# Editing an antibody Fv against a MOSC domain-containing protein

The target is an archaeal MOSC domain-containing protein.

Target sequence: MKDMQGSIVGLFASPTGGVPKRFVEHLQVTFNGCIGDRQNDRKHHGGPSRAVCLLTSDVLEELRAEGHPIEGGTTGENMLIAGIPRTLLDVGAVIKTKDVTLRITSDAPPCKTIKASFVDGRFKSLSHKREAQTTRWYAEVLKEGTLHTNEAIHIEPIN

Starting Fv, numbered sequentially along each chain: VH: QVQLQQPGAELVKPGTSMKLSCKASGYFFLLYAMHWVKQRPGQGLEWIGMIILTSGKTKYNENFKSKATLTVDKSSSTAYMQFSSLTSEDSAVYYCVRFASIVPGGPYHFDYWGQGTTLTVSS VL: DIVLTQSPASLAVSLGQRATISCRASESLEQNGRNSLHWYQQKPGQPPKLLIFRASNRQSGIPVRFSGSGSRTDFTLTINPVEADDVATYYCHQDFRYPSTFGSGTKLEIK

Backbone model:
């Protein structure tokens, strides 16, 4: 009863890399990444510690309210989630679905590959450094499986 | 069943403050933003603003910034719009509207409107 | 602010015929091949009802005789064939950029 519950509102992948990533109804997740998704910068955006990129819909909507032409998948995220306070997402948070378990490993600093989604290319507006929790997150995979759009998620508290 | 429940009518005097409610049921309230729209009788639709339900952050149409304040009570799944200093020009129907997050290629399946509150400001 | 210009303001169509409603935006509503232009139907005493989202996608439960087309700045709602239940006012709406804006409406009547 203490776990926070939300929902997957969008899943995204790009087999050729780059942004925007395309909406998919389901996304297979392995320890090394998302099947059908290619990450442009494996040093900063890929590998087992960065297997899944997450964003919350409230951050997306806030950036849209600031005038950025942003939508799901345009920031390079694989997984767009809603219904939870963004303050519950930080390094070490565990996110569970029926088939998949993820753990947040770091914030995902913005890079120039997403700049087209921002007014005047100001992609650093999506930055933990600029405003706490106004960021994408990288996660490692603890349990492989398939994610589904509209599926419930649970966030285990840190501590 | 999704419902956005609004009072049907409110009659108030000029110069008063008033809070309109929009009670949501039948879905997970925090998944969406809540928007508010004004419609004068026989006229078009005017966007007032929106509130992000998890954070309470808002965006207003400049024409309504000094008139309306949007808030939310998460525990009761209720969104509110408060008016400052009503005039006869505020007489209109006011809708709360649920908008889904923008997901390219996905369904746009949560754009549901309340029935509206008819506000009459009589002098 | 993005201005949406609807035409015509009113339209009378015989049962079984085609109705065509135009919406023109003051700037492009397109990003990544998708257009943030939506169509609503409103009957007297009722809230607006979503018909078409993102220019051409029919909302669940909407009859196939409603269709949307267009891109960038020029959009069309088509009702074919028109039925008696279609008497209403139709609005286009953009949420590409805040403030969100609506067209002035097109009143459809049966002649």
């Amino acid at each position: 009863m203490k776990d926070m519950q939300g929902s997957i509102v969008g899943l995204f992948a790009s087999p050729t890399g780059g942004v925007p990533k395309r909406f998919v109804e389901h996304l297979q997740v392995t320890f090394n990444g998302c099947i059908g998704d290619r990450q442009n910068d494996r040093k900063h955006h890929g590998g087992p510690s960065r297997a899944v990129c997450l964003l919350t819909s409230d951050v997306l909507e806030e950036l849209r309210a600031e005038g950025h032409p942003i939508e799901g998948g345009t920031t390079g995220e694989n997984m767009l989630i809603a219904g939870i306070p963004r303050t519950l997402l930080d390094v070490g948070a565990v996110i569970k679905t029926k088939d998949v378990t993820l753990r947040i490993t770091s914030d995902a600093p913005p890079c120039k590959t997403i700049k087209a989604s921002f007014v005047d290319g100001r992609f650093k507006s999506l930055s933990h450094k600029r405003e706490a929790q106004t960021t994408r997150w990288y996660a490692e995979v603890l349990k492989e499986g398939t994610l589904h759009t509209n599926e419930a998620i649970h966030i285990e508290p840190i501590n | 069943q999704v419902q956005l429940q609004q009072p049907g009518a409110e009659l108030v005097k000029p110069g008063t403050s008033m809070k309109l409610s929009c009670k949501a049921s039948g879905y997970f309230f925090l998944l969406y933003a809540m928007h508010w729209v004004k419609q004068r009788p026989g006229q078009g639709l005017e966007w007032i603003g929106m509130i992000i339900l998890t954070s309470g952050k808002t965006k207003y149409n400049e024409n309504f910034k000094s008139k309306a304040t949007l808030t939310v009570d998460k525990s009761s799944s209720t969104a509110y719009m408060q008016f400052s200093s009503l005039t006869s020009e505020d007489s209109a129907v006011y809708y709360c509207v649920r908008f889904a997050s923008i997901v390219p290629g996905g369904p746009y399946h949560f754009d549901y409107w309340g029935q509206g509150t008819t506000l009459t400001v009589s002098s | 602010d993005i201005v949406l210009t609807q035409s015509p303001a009113s339209l009378a169509v015989s049962l079984g015929q085609r109705a065509t409603i135009s919406c023109r935006a003051s700037e492009s509503l397109e990003q990544n091949g998708r257009n943030s232009l939506h169509w609503y139907q409103q009957k007297p005493g009722q809230p607006p009802k979503l018909l078409i989202f993102r220019a051409s996608n029919r909302q669940s439960g909407i009859p196939v005789r409603f269709s949307g087309s267009g891109s960038r700045t020029d959009f069309t709602l088509t009702i074919n064939p028109v039925e008696a239940d279609d008497v209403a006012t139709y609005y286009c709406h953009q949420d590409f950029r805040y403030p969100s804006t609506f067209g002035s409406g097109t009143k459809l009547e049966i002649k």

All structures and outcomes here are computed, not measured.

## 1. Heavy-chain S101P

Heavy-chain S101, in CDR-H3, only grazes target S57, L60 and E61. Does S101P make the binder stick better?

Result: Yes, predicted binding improves, and the edit is kept. Proline rests against target V9 and S57, probably helping by adding nonpolar surface and stiffening the loop.

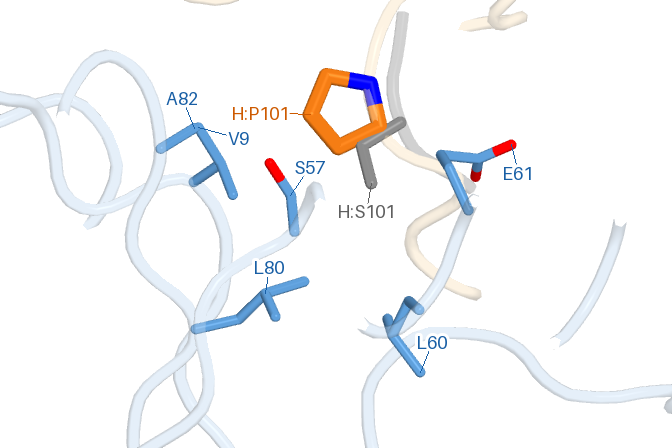
Heavy-chain S101P, with the old side chain gray, the new one orange and target residues, including V9 and S57, blue. Here and below, any dashes link polar atoms that lie close in one sampled model; the text counts only contacts that most of the models share.

## 2. Heavy-chain T54S + light-chain R34K

Heavy-chain T54, in CDR-H2, hydrogen-bonds to target D58 and touches G83. Light-chain R34, in CDR-L1, forms a salt bridge with target E71. Do these edits help or hurt?

Result: They hurt predicted binding badly and are dropped. Lysine keeps the bridge, but serine only brushes target D58, and the pose shifts. Threonine's methyl group may help seat CDR-H2, though neither edit is tested alone.

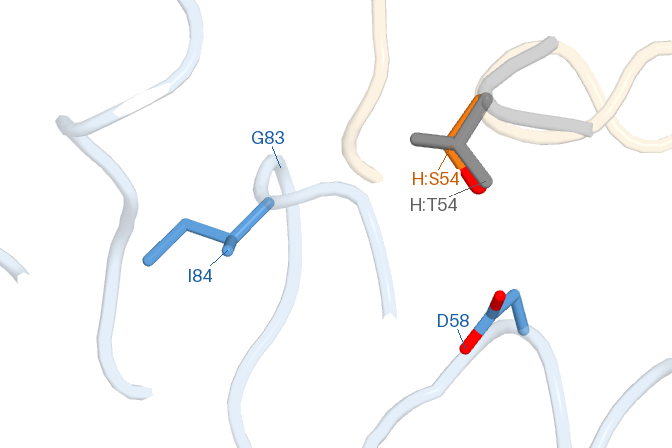
Heavy-chain T54S with target D58, G83 and I84.

## 3. Heavy-chain I102V + V103P + light-chain R34A + F96Y

Heavy-chain I102 lies against target R64 and E71, with a backbone hydrogen bond to G72; heavy-chain V103 meets target F12 and F23. Light-chain R34 pairs with target E71, and light-chain F96 grazes target R64. How is recognition affected?

Result: Predicted recognition suffers greatly, and nothing is kept. Proline preserves its contacts and tyrosine reaches target P69, but alanine loses the salt bridge, and valine loses the backbone bond and close packing. A loosened CDR-H3 may contribute.

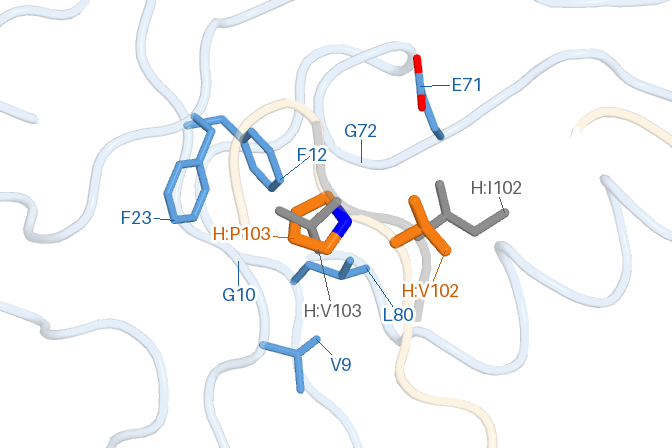
Heavy-chain I102V + V103P with target F12, F23, E71 and G72.

## 4. Heavy-chain F28L + L53T + light-chain N32Y + R34Q

Heavy-chain F28, in CDR-H1, covers target Q5, G6 and G83, while heavy-chain L53 has no lasting contact. Light-chain N32 skims target P20 and T74, and light-chain R34 pairs with target E71. Does this variant stick better?

Result: No, predicted binding stays roughly level, so the edits are left behind. Tyrosine settles onto target P20 and T74 and hydrogen-bonds to S117, perhaps offsetting the lost salt bridge and leucine's sparser contact.

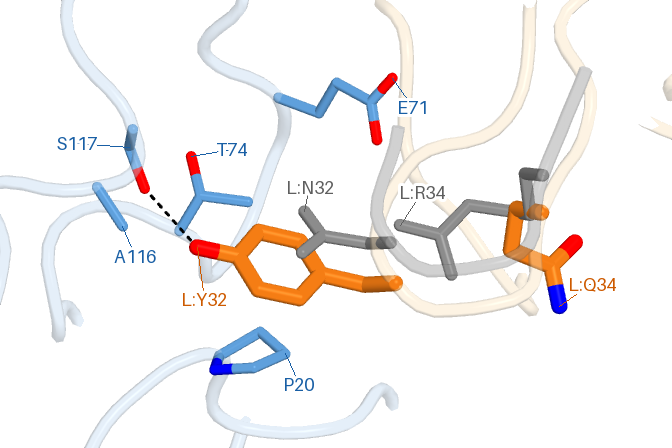
Light-chain N32Y + R34Q with target P20, E71, T74 and S117.

## 5. Heavy-chain F28L + P104F

Heavy-chain F28 covers target Q5, G6 and G83; heavy-chain P104, in CDR-H3, meets target E71 and G72. Do these edits help or hurt?

Result: Neither, by prediction, and they are not kept. The new phenylalanine reaches target P20 and R22, with backbone bonds to F23 and G72. Thinner contact at heavy-chain positions 28, 101 and 102 may cancel any gain.

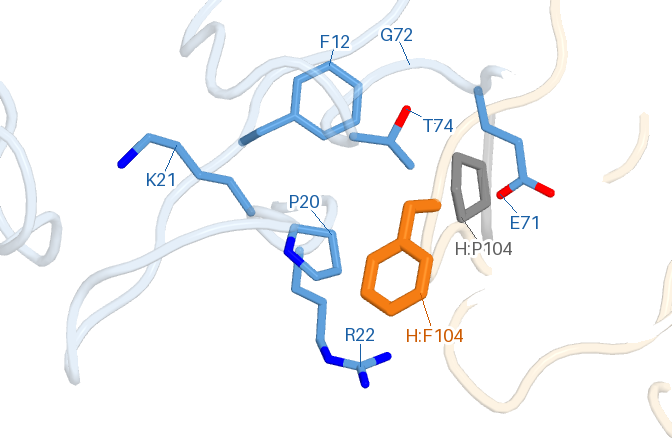
Heavy-chain P104F with target P20, R22 and G72.

## 6. Heavy-chain F28L + L31V + P101S + I102F

In CDR-H1, F28 covers the patch around target Q5, and heavy-chain L31 touches target A82. Heavy-chain P101 meets target V9 and S57, and heavy-chain I102 meets target R64, E71 and G72. What happens to recognition?

Result: Predicted recognition looks essentially the same, and the best design so far stands. Serine hydrogen-bonds to target S57 and valine adds target S7, possibly compensating as position 102 keeps its packing but loses its backbone bond.

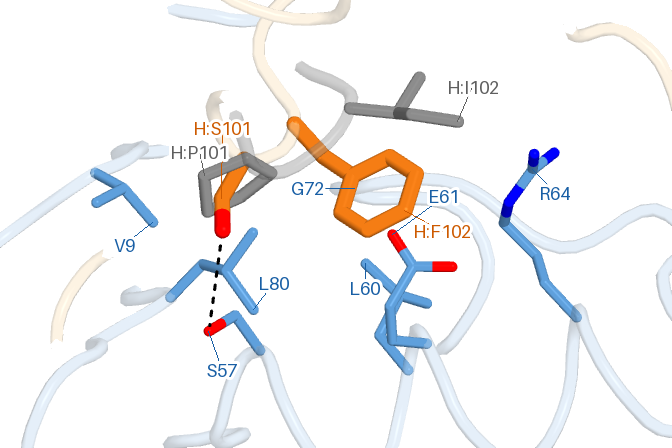
Heavy-chain P101S + I102F with target V9, S57, R64 and G72.

## 7. Heavy-chain K57N + P104D + G105F + light-chain Y98L

Heavy-chain K57 forms salt bridges with target E62 and E131. Heavy-chain P104 meets target E71 and G72, heavy-chain G105 grazes target F23, and light-chain Y98, in CDR-L3, leans on target R64 and A65. Does the binder stick better?

Result: No, predicted binding is far worse, and the edits are discarded. No reliable pose emerges, so new contacts cannot be read. Removing a positive charge and adding a negative one near target glutamates is a plausible cause.

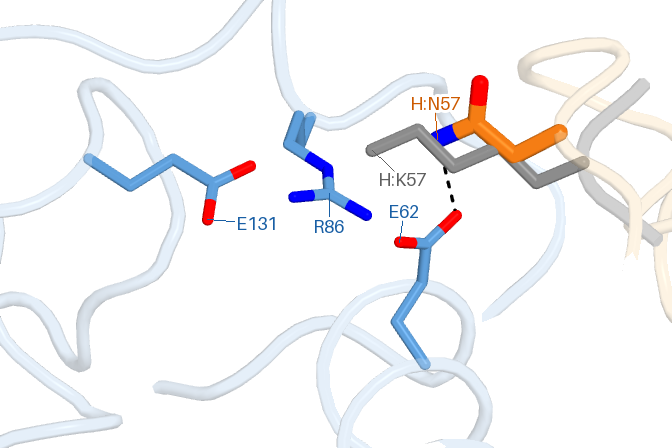
Heavy-chain K57N with target E62, R86 and E131.

## 8. Heavy-chain P104Y + light-chain N32Y

Heavy-chain P104 sits against target E71 and G72, while light-chain N32 skims target P20 and T74. Do two tyrosines help or hurt?

Result: They help predicted binding, and both are carried forward. Each contacts target P20 and T74; heavy-chain Y104 also makes a backbone bond to target G72. Aromatic rings at these positions appeared separately in variants 4 and 5 without a net gain, so they may work best together.

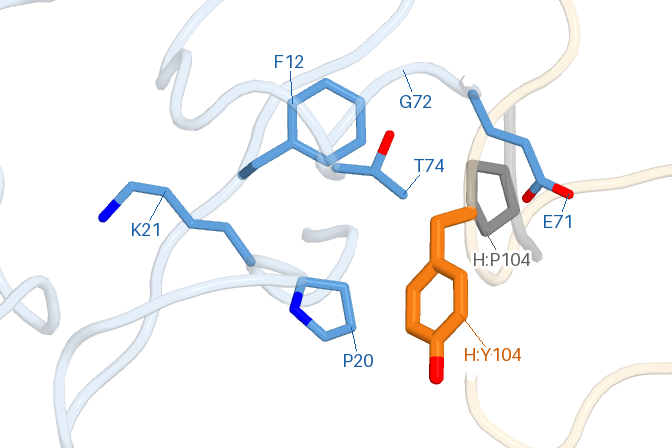
Heavy-chain P104Y with target P20, G72 and T74.

## 9. Heavy-chain L31V

Heavy-chain L31 now touches target S7 and A82. How does a shorter side chain affect recognition?

Result: Predicted recognition is essentially unchanged, and leucine stays. Valine gives up target S7 but retains A82, suggesting that a smaller nonpolar group suffices.

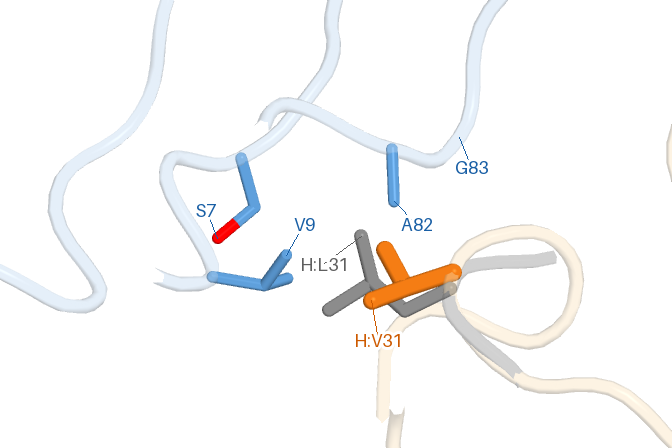
Heavy-chain L31V with target S7 and A82.

## 10. Heavy-chain I102N + Y104D + light-chain F96W + Y98K

Heavy-chain I102 meets target R64 and E71, heavy-chain Y104 covers target P20 and T74, and both bond to target G72. Light-chain F96 touches target P69, and light-chain Y98 touches target R64 and A65. Does this variant stick better?

Result: No, predicted binding is much worse, and nothing is kept. Tryptophan holds target P69, but both heavy-chain positions lose their former contacts, and lysine puts a positive charge beside target R64. Lost packing and repulsion may both contribute.

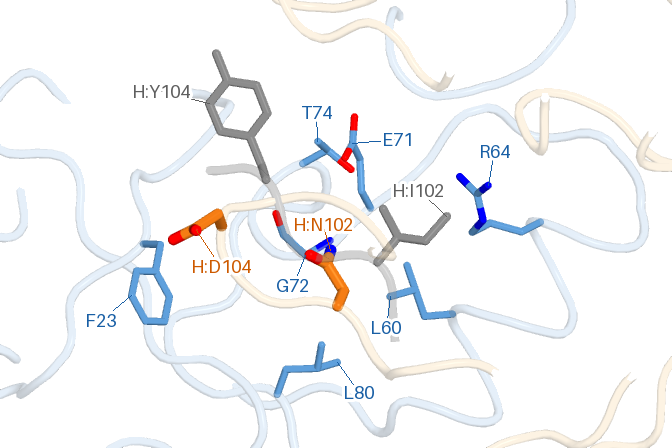
Heavy-chain I102N + Y104D with target F23, R64, E71 and G72.

## 11. Heavy-chain Y104F

Heavy-chain Y104 covers target P20 and T74, with a backbone bond to G72. Does removing its hydroxyl help or hurt?

Result: Neither, in the prediction, so tyrosine remains. Phenylalanine preserves these contacts and adds a backbone bond to target F23. The hydroxyl appears dispensable.

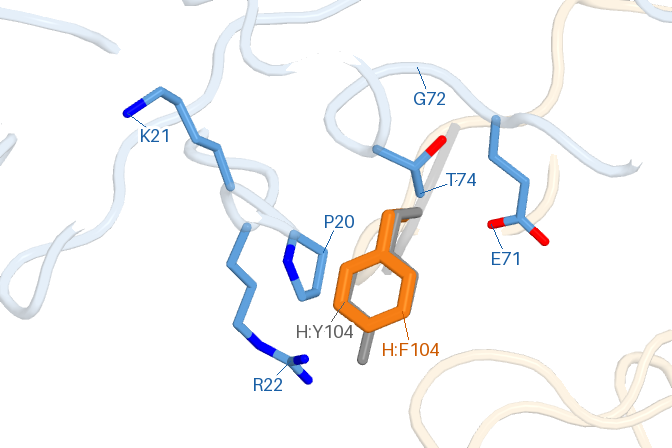
Heavy-chain Y104F with target P20, G72 and T74.

## 12. Heavy-chain L30F + Y104G + light-chain R54N + Y98Q

Heavy-chain L30 grazes target G83, and light-chain R54 has no lasting contact. Heavy-chain Y104 covers target P20 and T74; light-chain Y98 leans on target R64 and A65. What becomes of recognition?

Result: Predicted recognition suffers severely, and the edits are dropped. The pose shifts, glycine makes only glancing contacts, and glutamine retains just target A65. Losing both tyrosine rings probably removes surface that positions the binder.

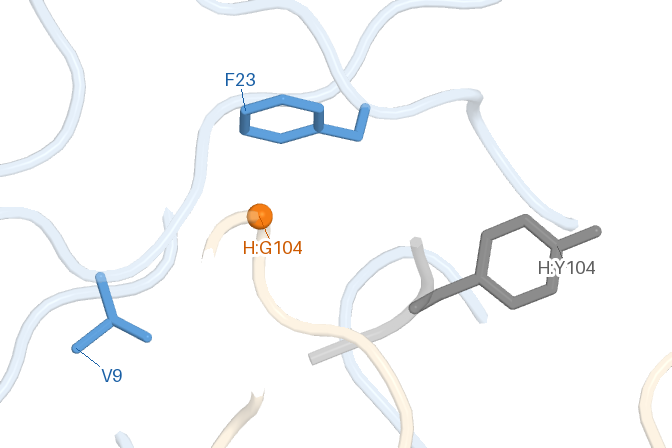
Heavy-chain Y104G with target V9 and F23, the old binder laid onto the new pose.

## 13. Heavy-chain L30F + F99Y + P101E + light-chain R54L

Heavy-chain F99 touches target E61, and heavy-chain P101 meets target V9 and S57. Heavy-chain L30 and light-chain R54 make little or no contact. Does the binder stick better?

Result: No, predicted binding falls sharply, and the best design so far stands. Tyrosine loses target E61, while the new glutamate lies against target L60 and E61. Repulsion between the carboxylates is a likely contributor.

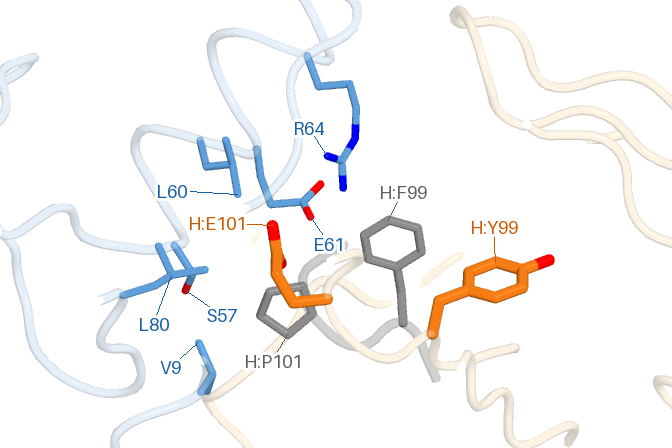
Heavy-chain F99Y + P101E with target V9, S57, L60 and E61.

## 14. Heavy-chain L30T + light-chain R34N

Heavy-chain L30 brushes target G83, and light-chain R34 pairs with target E71. Do these edits help or hurt?

Result: Neither: predicted binding holds about level, and they are not adopted. Both new residues make only faint contact. As in variant 4, the salt bridge seems expendable, perhaps because water competes for its charges.

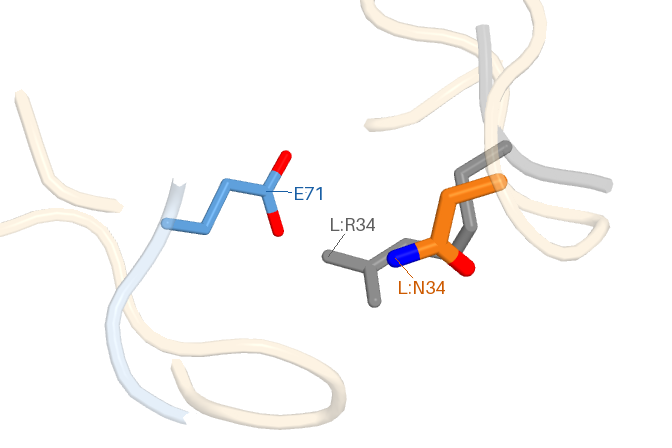
Light-chain R34N with target E71.

## 15. Heavy-chain F28L + L31V + A100P + I102K

Heavy-chain F28 and L31 together cover target Q5, G6, S7, A82 and G83. Heavy-chain A100 has no lasting contact, and heavy-chain I102 meets target R64, E71 and G72. How does recognition respond?

Result: Predicted recognition improves, and all four edits are kept. Lysine preserves the packing and backbone bond despite the like charge of target R64. Heavy-chain T54 and Y108 gain hydrogen bonds to target D58 and E25, respectively. Proline, still out of contact, may shape the loop, but no single edit can be credited.

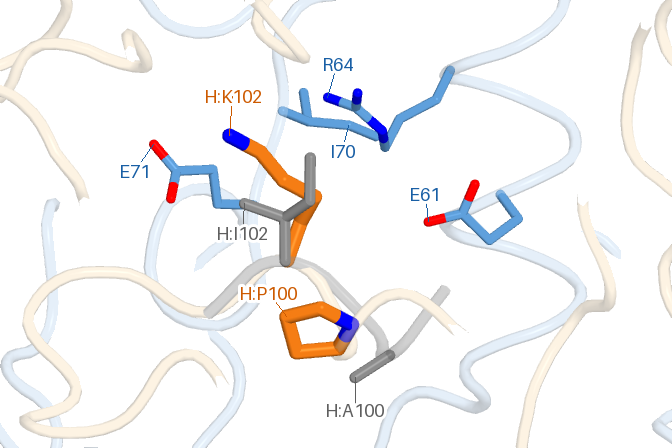
Heavy-chain A100P + I102K with target E61, R64 and E71.

## 16. Heavy-chain L28R + V31I

Heavy-chain L28 touches target Q5, and heavy-chain V31 touches target S7 and A82. Does this pair make the binder stick better?

Result: No, predicted binding stays roughly where it was, and neither edit is kept. Arginine hydrogen-bonds to the backbone of target G6, and isoleucine retains valine's contacts. Both positions appear tolerant.

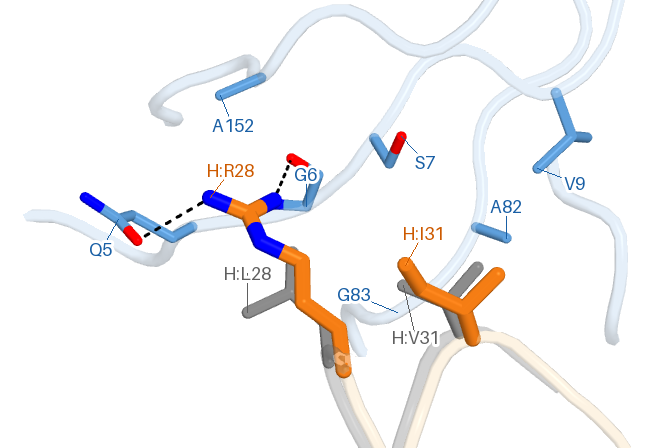
Heavy-chain L28R + V31I with target Q5, G6, S7 and A82.

## What does this target want from a binder?

The overall best is variant 15, predicted to bind far better than the start. It carries heavy-chain F28L + L31V + A100P + S101P + I102K + P104Y and light-chain N32Y.

Final sequence: VH: QVQLQQPGAELVKPGTSMKLSCKASGYLFLVYAMHWVKQRPGQGLEWIGMIILTSGKTKYNENFKSKATLTVDKSSSTAYMQFSSLTSEDSAVYYCVRFPPKVYGGPYHFDYWGQGTTLTVSS VL: DIVLTQSPASLAVSLGQRATISCRASESLEQYGRNSLHWYQQKPGQPPKLLIFRASNRQSGIPVRFSGSGSRTDFTLTINPVEADDVATYYCHQDFRYPSTFGSGTKLEIK

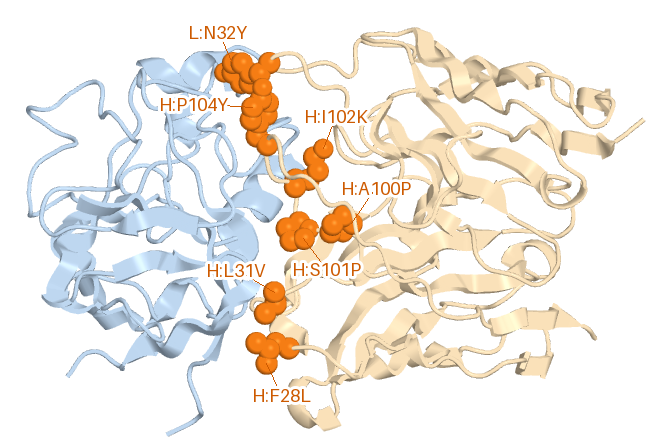
The final complex, with the target pale blue, the binder pale orange and side chains that differ from the start as orange spheres.

The predictions favor aromatic rings over target P20 and T74: tyrosine or phenylalanine at heavy-chain 104, with tyrosine at light-chain 32. They also favor proline at heavy-chain 101 against target V9, and enough hydrocarbon at heavy-chain 102 to reach target R64 and E71, as isoleucine, phenylalanine and lysine provide.

The best design retains heavy-chain I52, T54 and K57 against the acidic patch around target D58 and E62, and light-chain Y98 against target R64 and A65. Heavy-chain 28 and 31 and light-chain 34 look more forgiving.

The predictions argue against acidic residues at heavy-chain 101 or 104, smaller side chains at heavy-chain 54 or 102, glycine at heavy-chain 104, and replacing heavy-chain K57 or light-chain Y98. Each of these warnings comes from combined edits, so the individual costs remain uncertain.